The target is an archaeal HTH cro/C1-type domain-containing protein, or possibly one domain of it: MISKKESYDYVAAKFIPIVRSKAAMVLFSEYGLTQQSISKMLGVSQAEVSKYLSGKGTKDEGIKISDRDIEAFAQSIVIKDEYNAQKIVCGICPKGASKSCHIMIK

The starting design is a 94-residue minibinder: QDEEEELERFFEFLADLFRRPPKNPKARRIAQLLLDALRRALKGDPEGNFTLEQVKQAIDLYFEIFPGHSRHRREFRRWRRRQERRSRRERRRQ

Predicted complex (target, then binder):
């Protein structure tokens, strides 16, 4: 069951930050990127990246995202393929891929 | 058009550079993705929606992330600056 959520608020408040957090960890640990670079790539502040890497605020266990999907997302971010990065996020989003949804990961 | 032809020549340079793939598996994967992205940008891939400028920026990032390519990074940056100067000259003639 996708939590009670109505789609927009849940996606923006819960799903997207979890994707960013997992991607930040991959970009930091697997690609050796600095927190400054990661913040620019994900479109968030360096303070937000630091929070993601410390594990704060990402304990929502109701959302399951495979390592394969996070890796594909991270690769898309690194090559600046924003279209594919968004496509991956929308494909795993609990709301589902929809042309009417314009919530952007970056 | 002239910019696209110069980029196509540089694509062949990058492809030749990466013919011996980097030892780092992450660098190898990203390099392959960049070559594919450049190819798509030149053909106007509708699903990728790449622009040539986005691909050039991604190549800059590649050279920042993966050390050991400093000579090629300098050559790429030099090439980019030449393309920028050429574009400015062409605009002034208009």
């Amino acid at each position: 069951m996708i939590s009670k959520k109505e789609s927009y608020d849940y996606v923006a408040a819960k799903f997207i930050p979890i994707v960013r957090s997992k991607a930040a960890m991959v970009l930091f640990s697997e690609y050796g990127l600095t927190q400054q670079s990661i913040s620019k790539m994900l479109g968030v502040s360096q303070a937000e990246v630091s929070k993601y890497l410390s594990g704060k605020g990402t304990k929502d266990e109701g959302i399951k995202i495979s390592d394969r999907d996070i890796e594909a997302f991270a690769q898309s971010i690194v090559i600046k393929d924003e279209y594919n990065a968004q496509k991956i996020v929308c494909g795993i989003c609990p709301k589902g891929a929809s042309k009417s949804c314009h919530i952007m990961i970056k | 058009q002239d910019e696209e032809e110069e980029l196509e020549r540089f694509f062949e340079f990058l492809a030749d550079l990466f013919r011996r793939p980097p030892k780092n598996p992450k660098a190898r994967r990203i390099a392959q993705l960049l070559l594919d992205a450049l190819r798509r940008a030149l053909k106007g891939d509708p699903e990728g929606n790449f622009t040539l400028e986005q691909v050039k920026q991604a190549i800059d990032l590649y050279f920042e992330i993966f050390p050991g390519h400093s000579r090629h990074r300098r050559e790429f940056r030099r090439w980019r600056r030449r393309q920028e100067r050429r574009s400015r000259r062409e605009r002034r003639r208009q």

The site on the target combines one stretch around Y31, G32, L33 and M41 with another running from E71 to K87, where helical V78 and I79 lead into a loop carrying K80 and D81. At the start, the binder's helix 2 lays K26, I30, L33 and L34 across target Y31, Q75, V78 and I79. Loop residues N49 and F50 reach target Y83 and D81, and helix 3 brings Q57, A58, L61 and I65 against the surface from target K80 to L33. All the structures and outcomes here are computed, and none has been measured. Mutations always refer to the binder.

The first trial makes R29K and Q54N, and the design is predicted to bind more tightly. In helix 2, the arginine only grazed target Q75, whereas the lysine lies against Y31. In helix 3, the shorter amide turns a glancing contact with target K80 into a hydrogen bond to its backbone. The pose also shifts: binder A37 and F50 settle on target I79, while binder I30 leaves Q75 and I79, and K26 loses its salt bridge to target E30. The credit cannot be divided, and both mutations go into the running best.

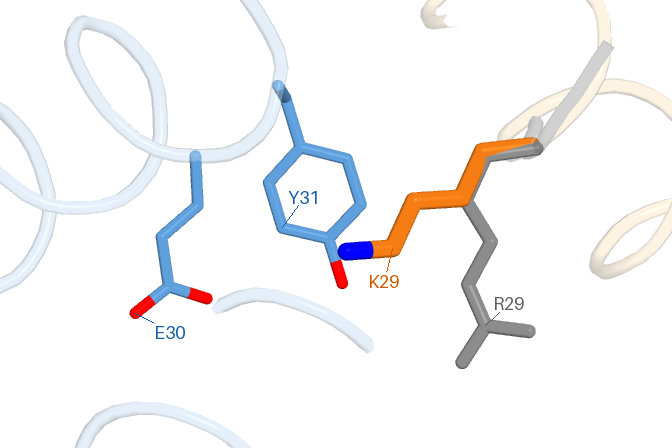
R29K beside target E30 and Y31, with the old binder laid onto the new pose, the old side chain gray, the new one orange and target residues blue. Throughout, dashed lines are the polar contacts of just the one model drawn; only those that persist from model to model count as bonds in the text.

The second trial, A41L, comes out ahead in the prediction and is kept. Neither side chain at this helix 2 position makes steady contact with the target, so the contacts offer no explanation. Leucine may fill space within the binder and steady the helix.

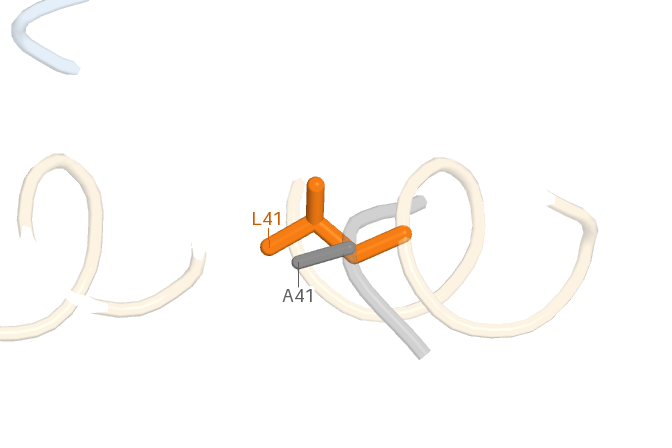
A41L, with no target residue near enough to draw.

With Q57F, the third trial is predicted to bind more weakly than the running best. This helix 3 position rests on target K80 both before and after. A lysine offers a greasy stem but a charged tip, and a flexible, polar glutamine may suit that mixture better than a rigid ring.

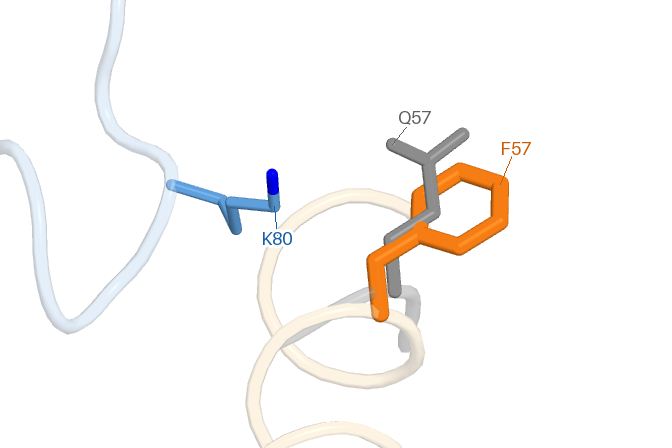
Q57F next to target K80.

Trial four pairs N49H with Q57F and comes out far behind in the prediction. In the binder's loop, histidine sits against target Y83, which asparagine only brushed, and F57 again lies on target K80. The phenylalanine is already a known liability, but these contacts do not show why the pair does worse still.

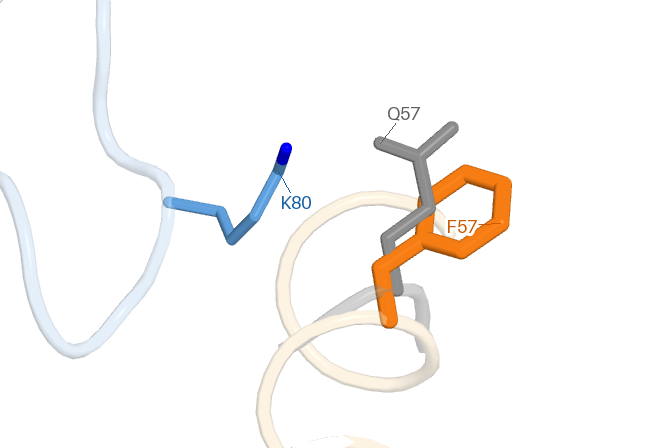
Q57F and target K80 in the double mutant.

Y62F, in trial five, leaves the prediction about level. The mutation removes a hydroxyl from a helix 3 residue that has no stable contact with the target in either form, so the hydroxyl appears to matter little. The running best keeps its tyrosine.

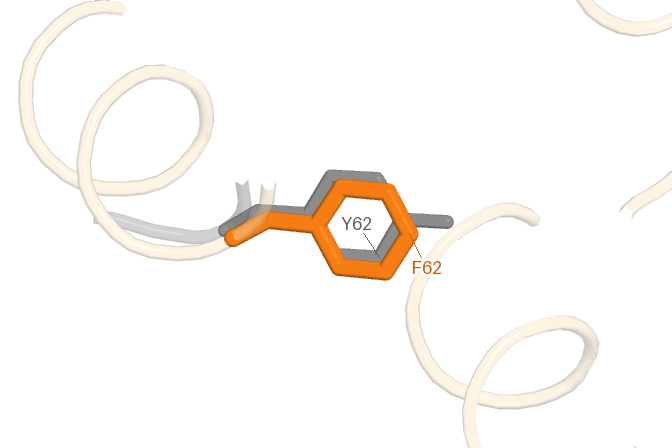
Y62F, with no target residue within drawing range.

Trial six makes N49H alone, and predicted binding is essentially unchanged. The imidazole makes fuller contact with target Y83 than asparagine does, but to no evident benefit, and it is not kept. This suggests that the fourth trial's loss needed Q57F, perhaps aggravated by the combination.

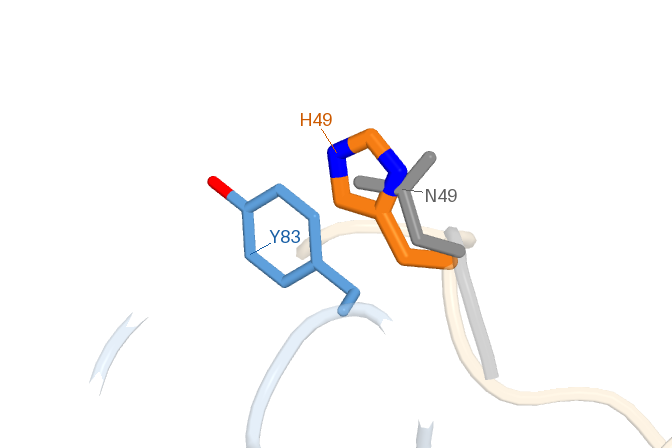
N49H alongside target Y83.

In trial seven, Q57W comes out behind in the prediction. Tryptophan keeps the contact with target K80 and adds no new partner. Two aromatics have now done worse than glutamine here, which suggests that ring bulk is poorly accommodated beside this lysine.

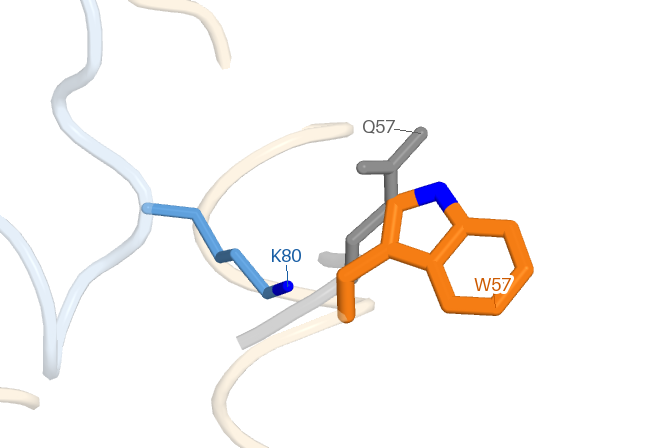
Q57W against target K80.

Trial eight, N49Q, is predicted to bind about as well as the running best, which stays as it is. The longer amide reaches target Y83 more fully, much as histidine did. Closer contact with this tyrosine seems to earn little by itself.

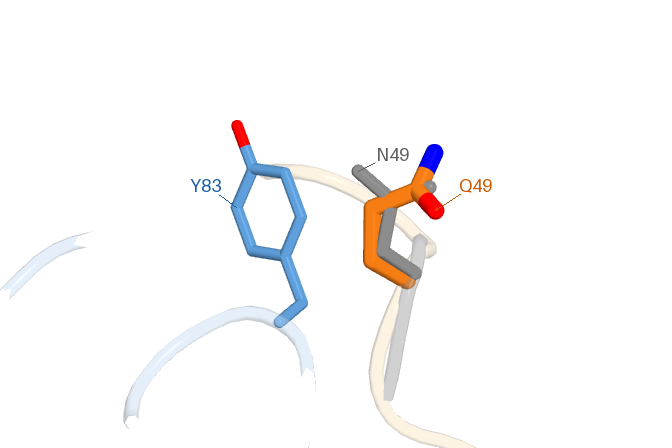
N49Q near target Y83.

Trial nine combines F50L, A58I and F66I, and the design is predicted to bind far more weakly. It has no reliable pose, so only the old contacts can be read. Binder F50 covered target I79 and D81, A58 sat against I79 and K80, and F66, in the loop after helix 3, lay on G32 and L33. Losing the two rings or crowding the alanine's place with a branched side chain could each be responsible.

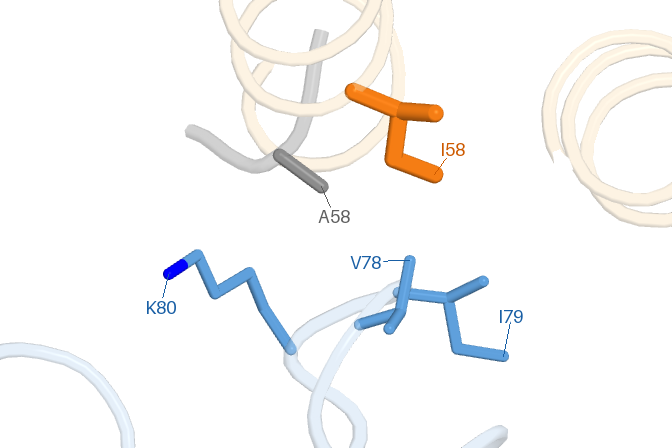
A58I with target V78, I79 and K80.

A58K on its own, in trial ten, also falls far behind in the prediction. Again no pose can be trusted, and this time one mutation is enough. The alanine's methyl fits against target I79 and K80, so a lysine probably lacks room, and it would also bring a positive charge close to that of K80.

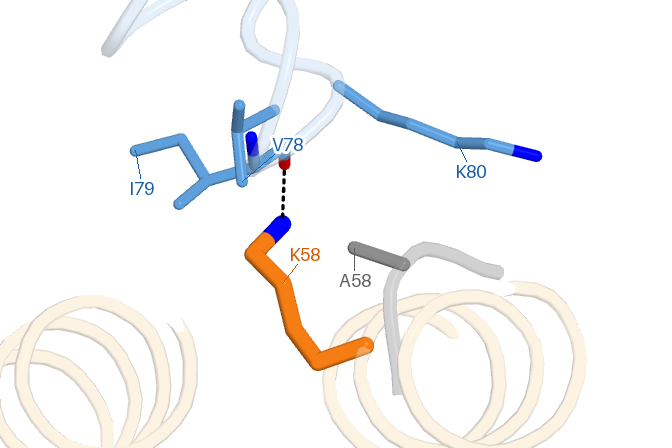
A58K with target V78, I79 and K80.

Trial eleven makes A15E and A58G and is predicted to bind more weakly. Position 15, in helix 1, has no steady target contact either way. Glycine at 58 only skims target V78 and K80, giving up the alanine's hold on I79, and binder A37 loses I79 too. Although A15E may contribute, the results so far fit a position 58 that needs a methyl and little more.

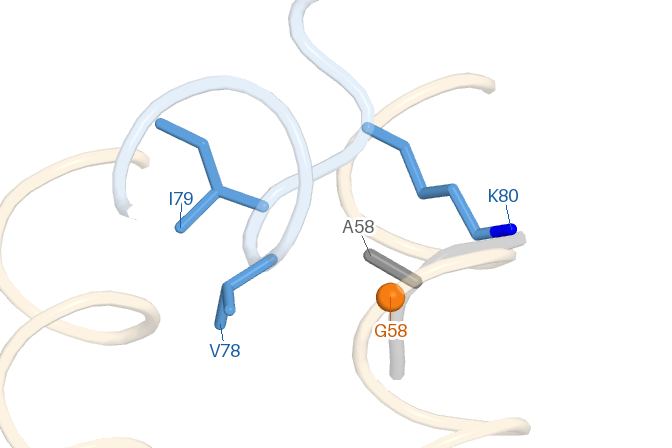
A58G with target V78, I79 and K80.

In trial twelve, L33I, N49A and L61P together come out far behind in the prediction. Isoleucine at binder position 33 keeps target Y31 and Q75 but loses V78, as does binder I30. A49 touches target Y83, and P61 still meets target M41. Proline within helix 3 is an obvious suspect, since it cannot donate a backbone hydrogen bond, but the uncovering of V78 could matter as well.

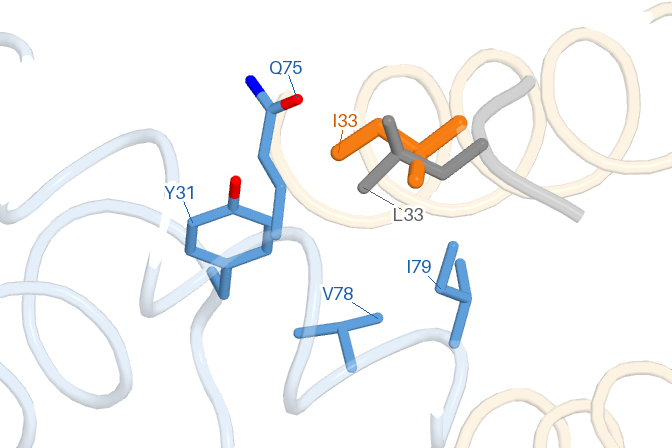
Binder L33I among target Y31, Q75, V78 and I79.

Trial thirteen brings in I30F, N49H and I65T, and the design is predicted to bind more tightly. The phenylalanine in helix 2 keeps target V78 and trades Y31 for target L33, bridging two aliphatic side chains. Threonine in helix 3 stays on target L33 and exchanges S37 for G32, while H49 lies on Y83. Nearby, binder L33 gains target I79, L61 gains target L33, and K26 swaps a backbone hydrogen bond to target S29 for packing against it. Since N49H was neutral alone, the gain probably involves the other mutations and the repacking around target L33. All three are carried forward.

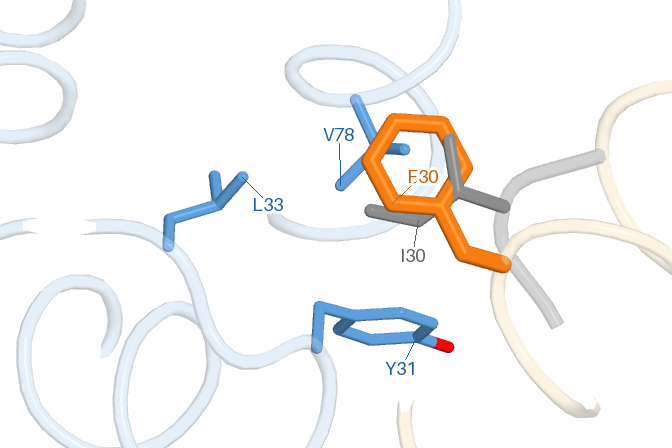
I30F with target Y31, L33 and V78.

F30L and L61M, in trial fourteen, put the design behind the new running best in the prediction. Leucine at 30 holds target V78 but no longer reaches target L33. Methionine at 61 keeps target L33 and M41 but lets go of K80, and binder T65 and F66 both leave target G32. Both mutations preserve hydrophobic character, so shape and reach seem to count here too.

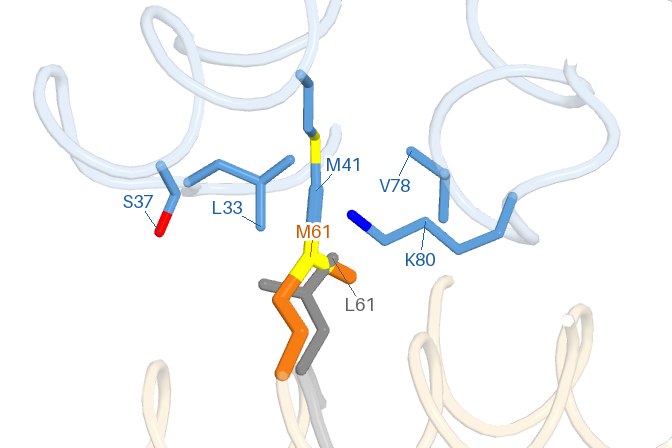
L61M with target L33, S37, M41, V78 and K80.

Trial fifteen, with F30Q, F50V and R73E, is predicted to bind much more weakly. Glutamine keeps target V78, loses target L33 and puts a polar amide on a greasy patch. Valine at 50 retains target D81 but not I79, and binder L33 comes off I79 too. Position 73, in helix 4, makes no lasting contact with either charge. Thinner hydrophobic coverage is a plausible cause, though no mutation is isolated.

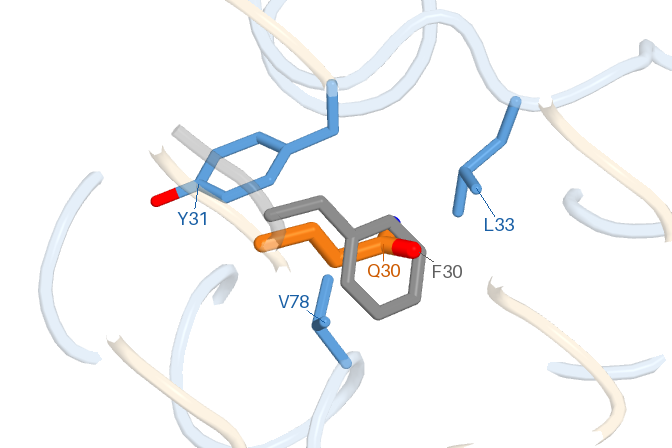
F30Q with target Y31, L33 and V78.

Trial sixteen makes A37V, E47P and F50V, and comes out about even in the prediction. Binder V37 stays on target I79. Proline in the loop gives up the glutamate's salt bridge to target K87 and just brushes D81, and binder R40 loses its salt bridge to D81. In exchange, V50 covers both I79 and D81, and the backbones of V50 and H49 hydrogen-bond to D81. Gains and losses may cancel, and position 50 evidently can do without a ring in this setting. None of the mutations is kept.

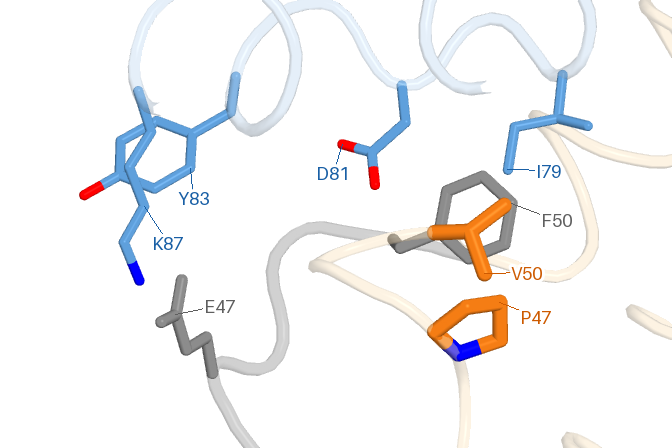
F50V and E47P with target I79, D81, Y83 and K87.

With N54D and L61N, trial seventeen drops far behind in the prediction. Aspartate still touches target K80, but it lacks the amide donor, and the hydrogen bond to that backbone is gone. Asparagine at 61 scarcely reaches target M41, where leucine spanned L33, M41 and K80. Binder A58, T65 and F66 also lose contacts, so helix 3 appears to loosen along its length, through either mutation or both.

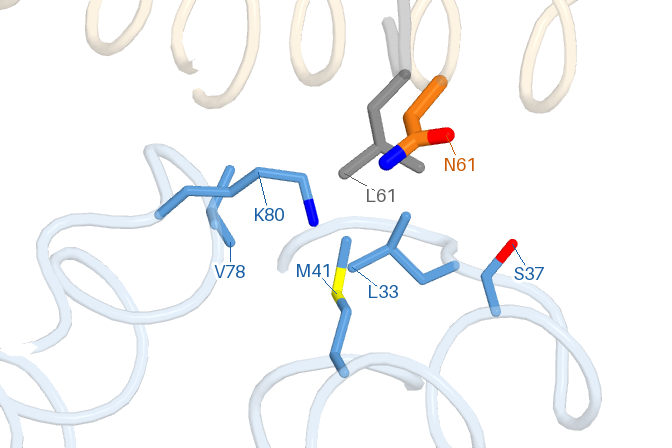
L61N with target L33, S37, M41, V78 and K80.

L34V and R77L, in trial eighteen, make little difference to predicted binding and are not kept. In this pose neither position, in helices 2 and 4 respectively, has a steady partner on the target before or after. Binder F30 slips off target L33 with no clear cost, so that contact alone cannot explain the earlier results at position 30.

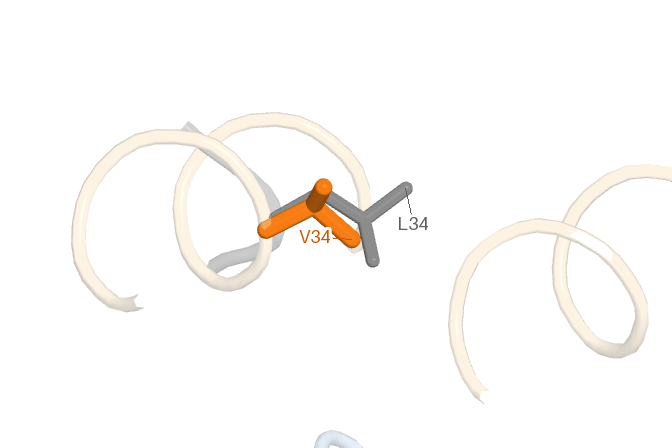
L34V, with no target residue close enough to show.

Trial nineteen makes F30V and L33F, and the design is predicted to bind far more weakly. No dependable pose emerges. Binder F30 had covered target L33 and V78, and binder L33 had nestled among target Y31, Q75, V78 and I79. Moving the ring one turn along helix 2 may leave a gap at one position and overfill the other.

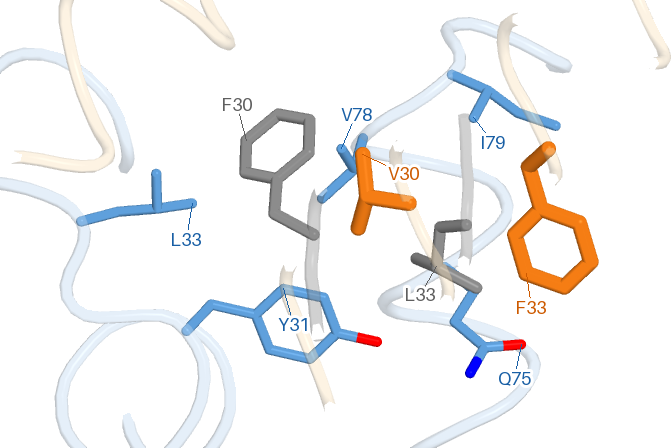
Binder L33F and F30V with target Y31, L33, Q75, V78 and I79.

The best design overall is the one from trial thirteen, carrying R29K, I30F, A41L, N49H, Q54N and I65T. It comes out far ahead of the start in the prediction, and its interface is modelled with confidence.

Its sequence is: QDEEEELERFFEFLADLFRRPPKNPKARKFAQLLLDALRRLLKGDPEGHFTLENVKQAIDLYFETFPGHSRHRREFRRWRRRQERRSRRERRRQ

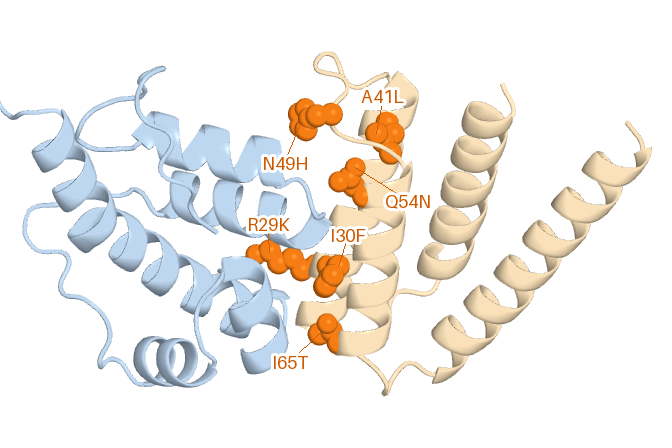
The whole final complex, with the target pale blue, the binder pale orange and the side chains that differ from the start as orange spheres.

What the predictions favor against this target is closely fitted hydrophobic cover for its Y31, L33, M41, V78 and I79. On the binder, that means phenylalanine at 30, leucines at 33 and 61, and alanine at 58, with small residues at 37 and 65, a hydrophobic one at 50, and F66 over target G32. The evidence is most direct at 58, since the others changed only in combination. Leucine at 41 also helps, apparently from outside the interface.

Around this core, the favored design is polar. Binder K26 and K29 lie along target Y31, with K29 pairing with target E30 and E71. N54 donates a hydrogen bond to the backbone of target K80, and Q57 rests against that lysine. The salt bridges from binder R40 and E47 to target D81 and K87 appear replaceable, and position 49 accepts asparagine, histidine or glutamine. The predictions argue against aromatics at 57 and a long, charged side chain at 58. More tentatively, they disfavor glycine or isoleucine at 58, shrinking F30, reshaping binder L33, removing the donor at 54, and proline or a polar residue at 61.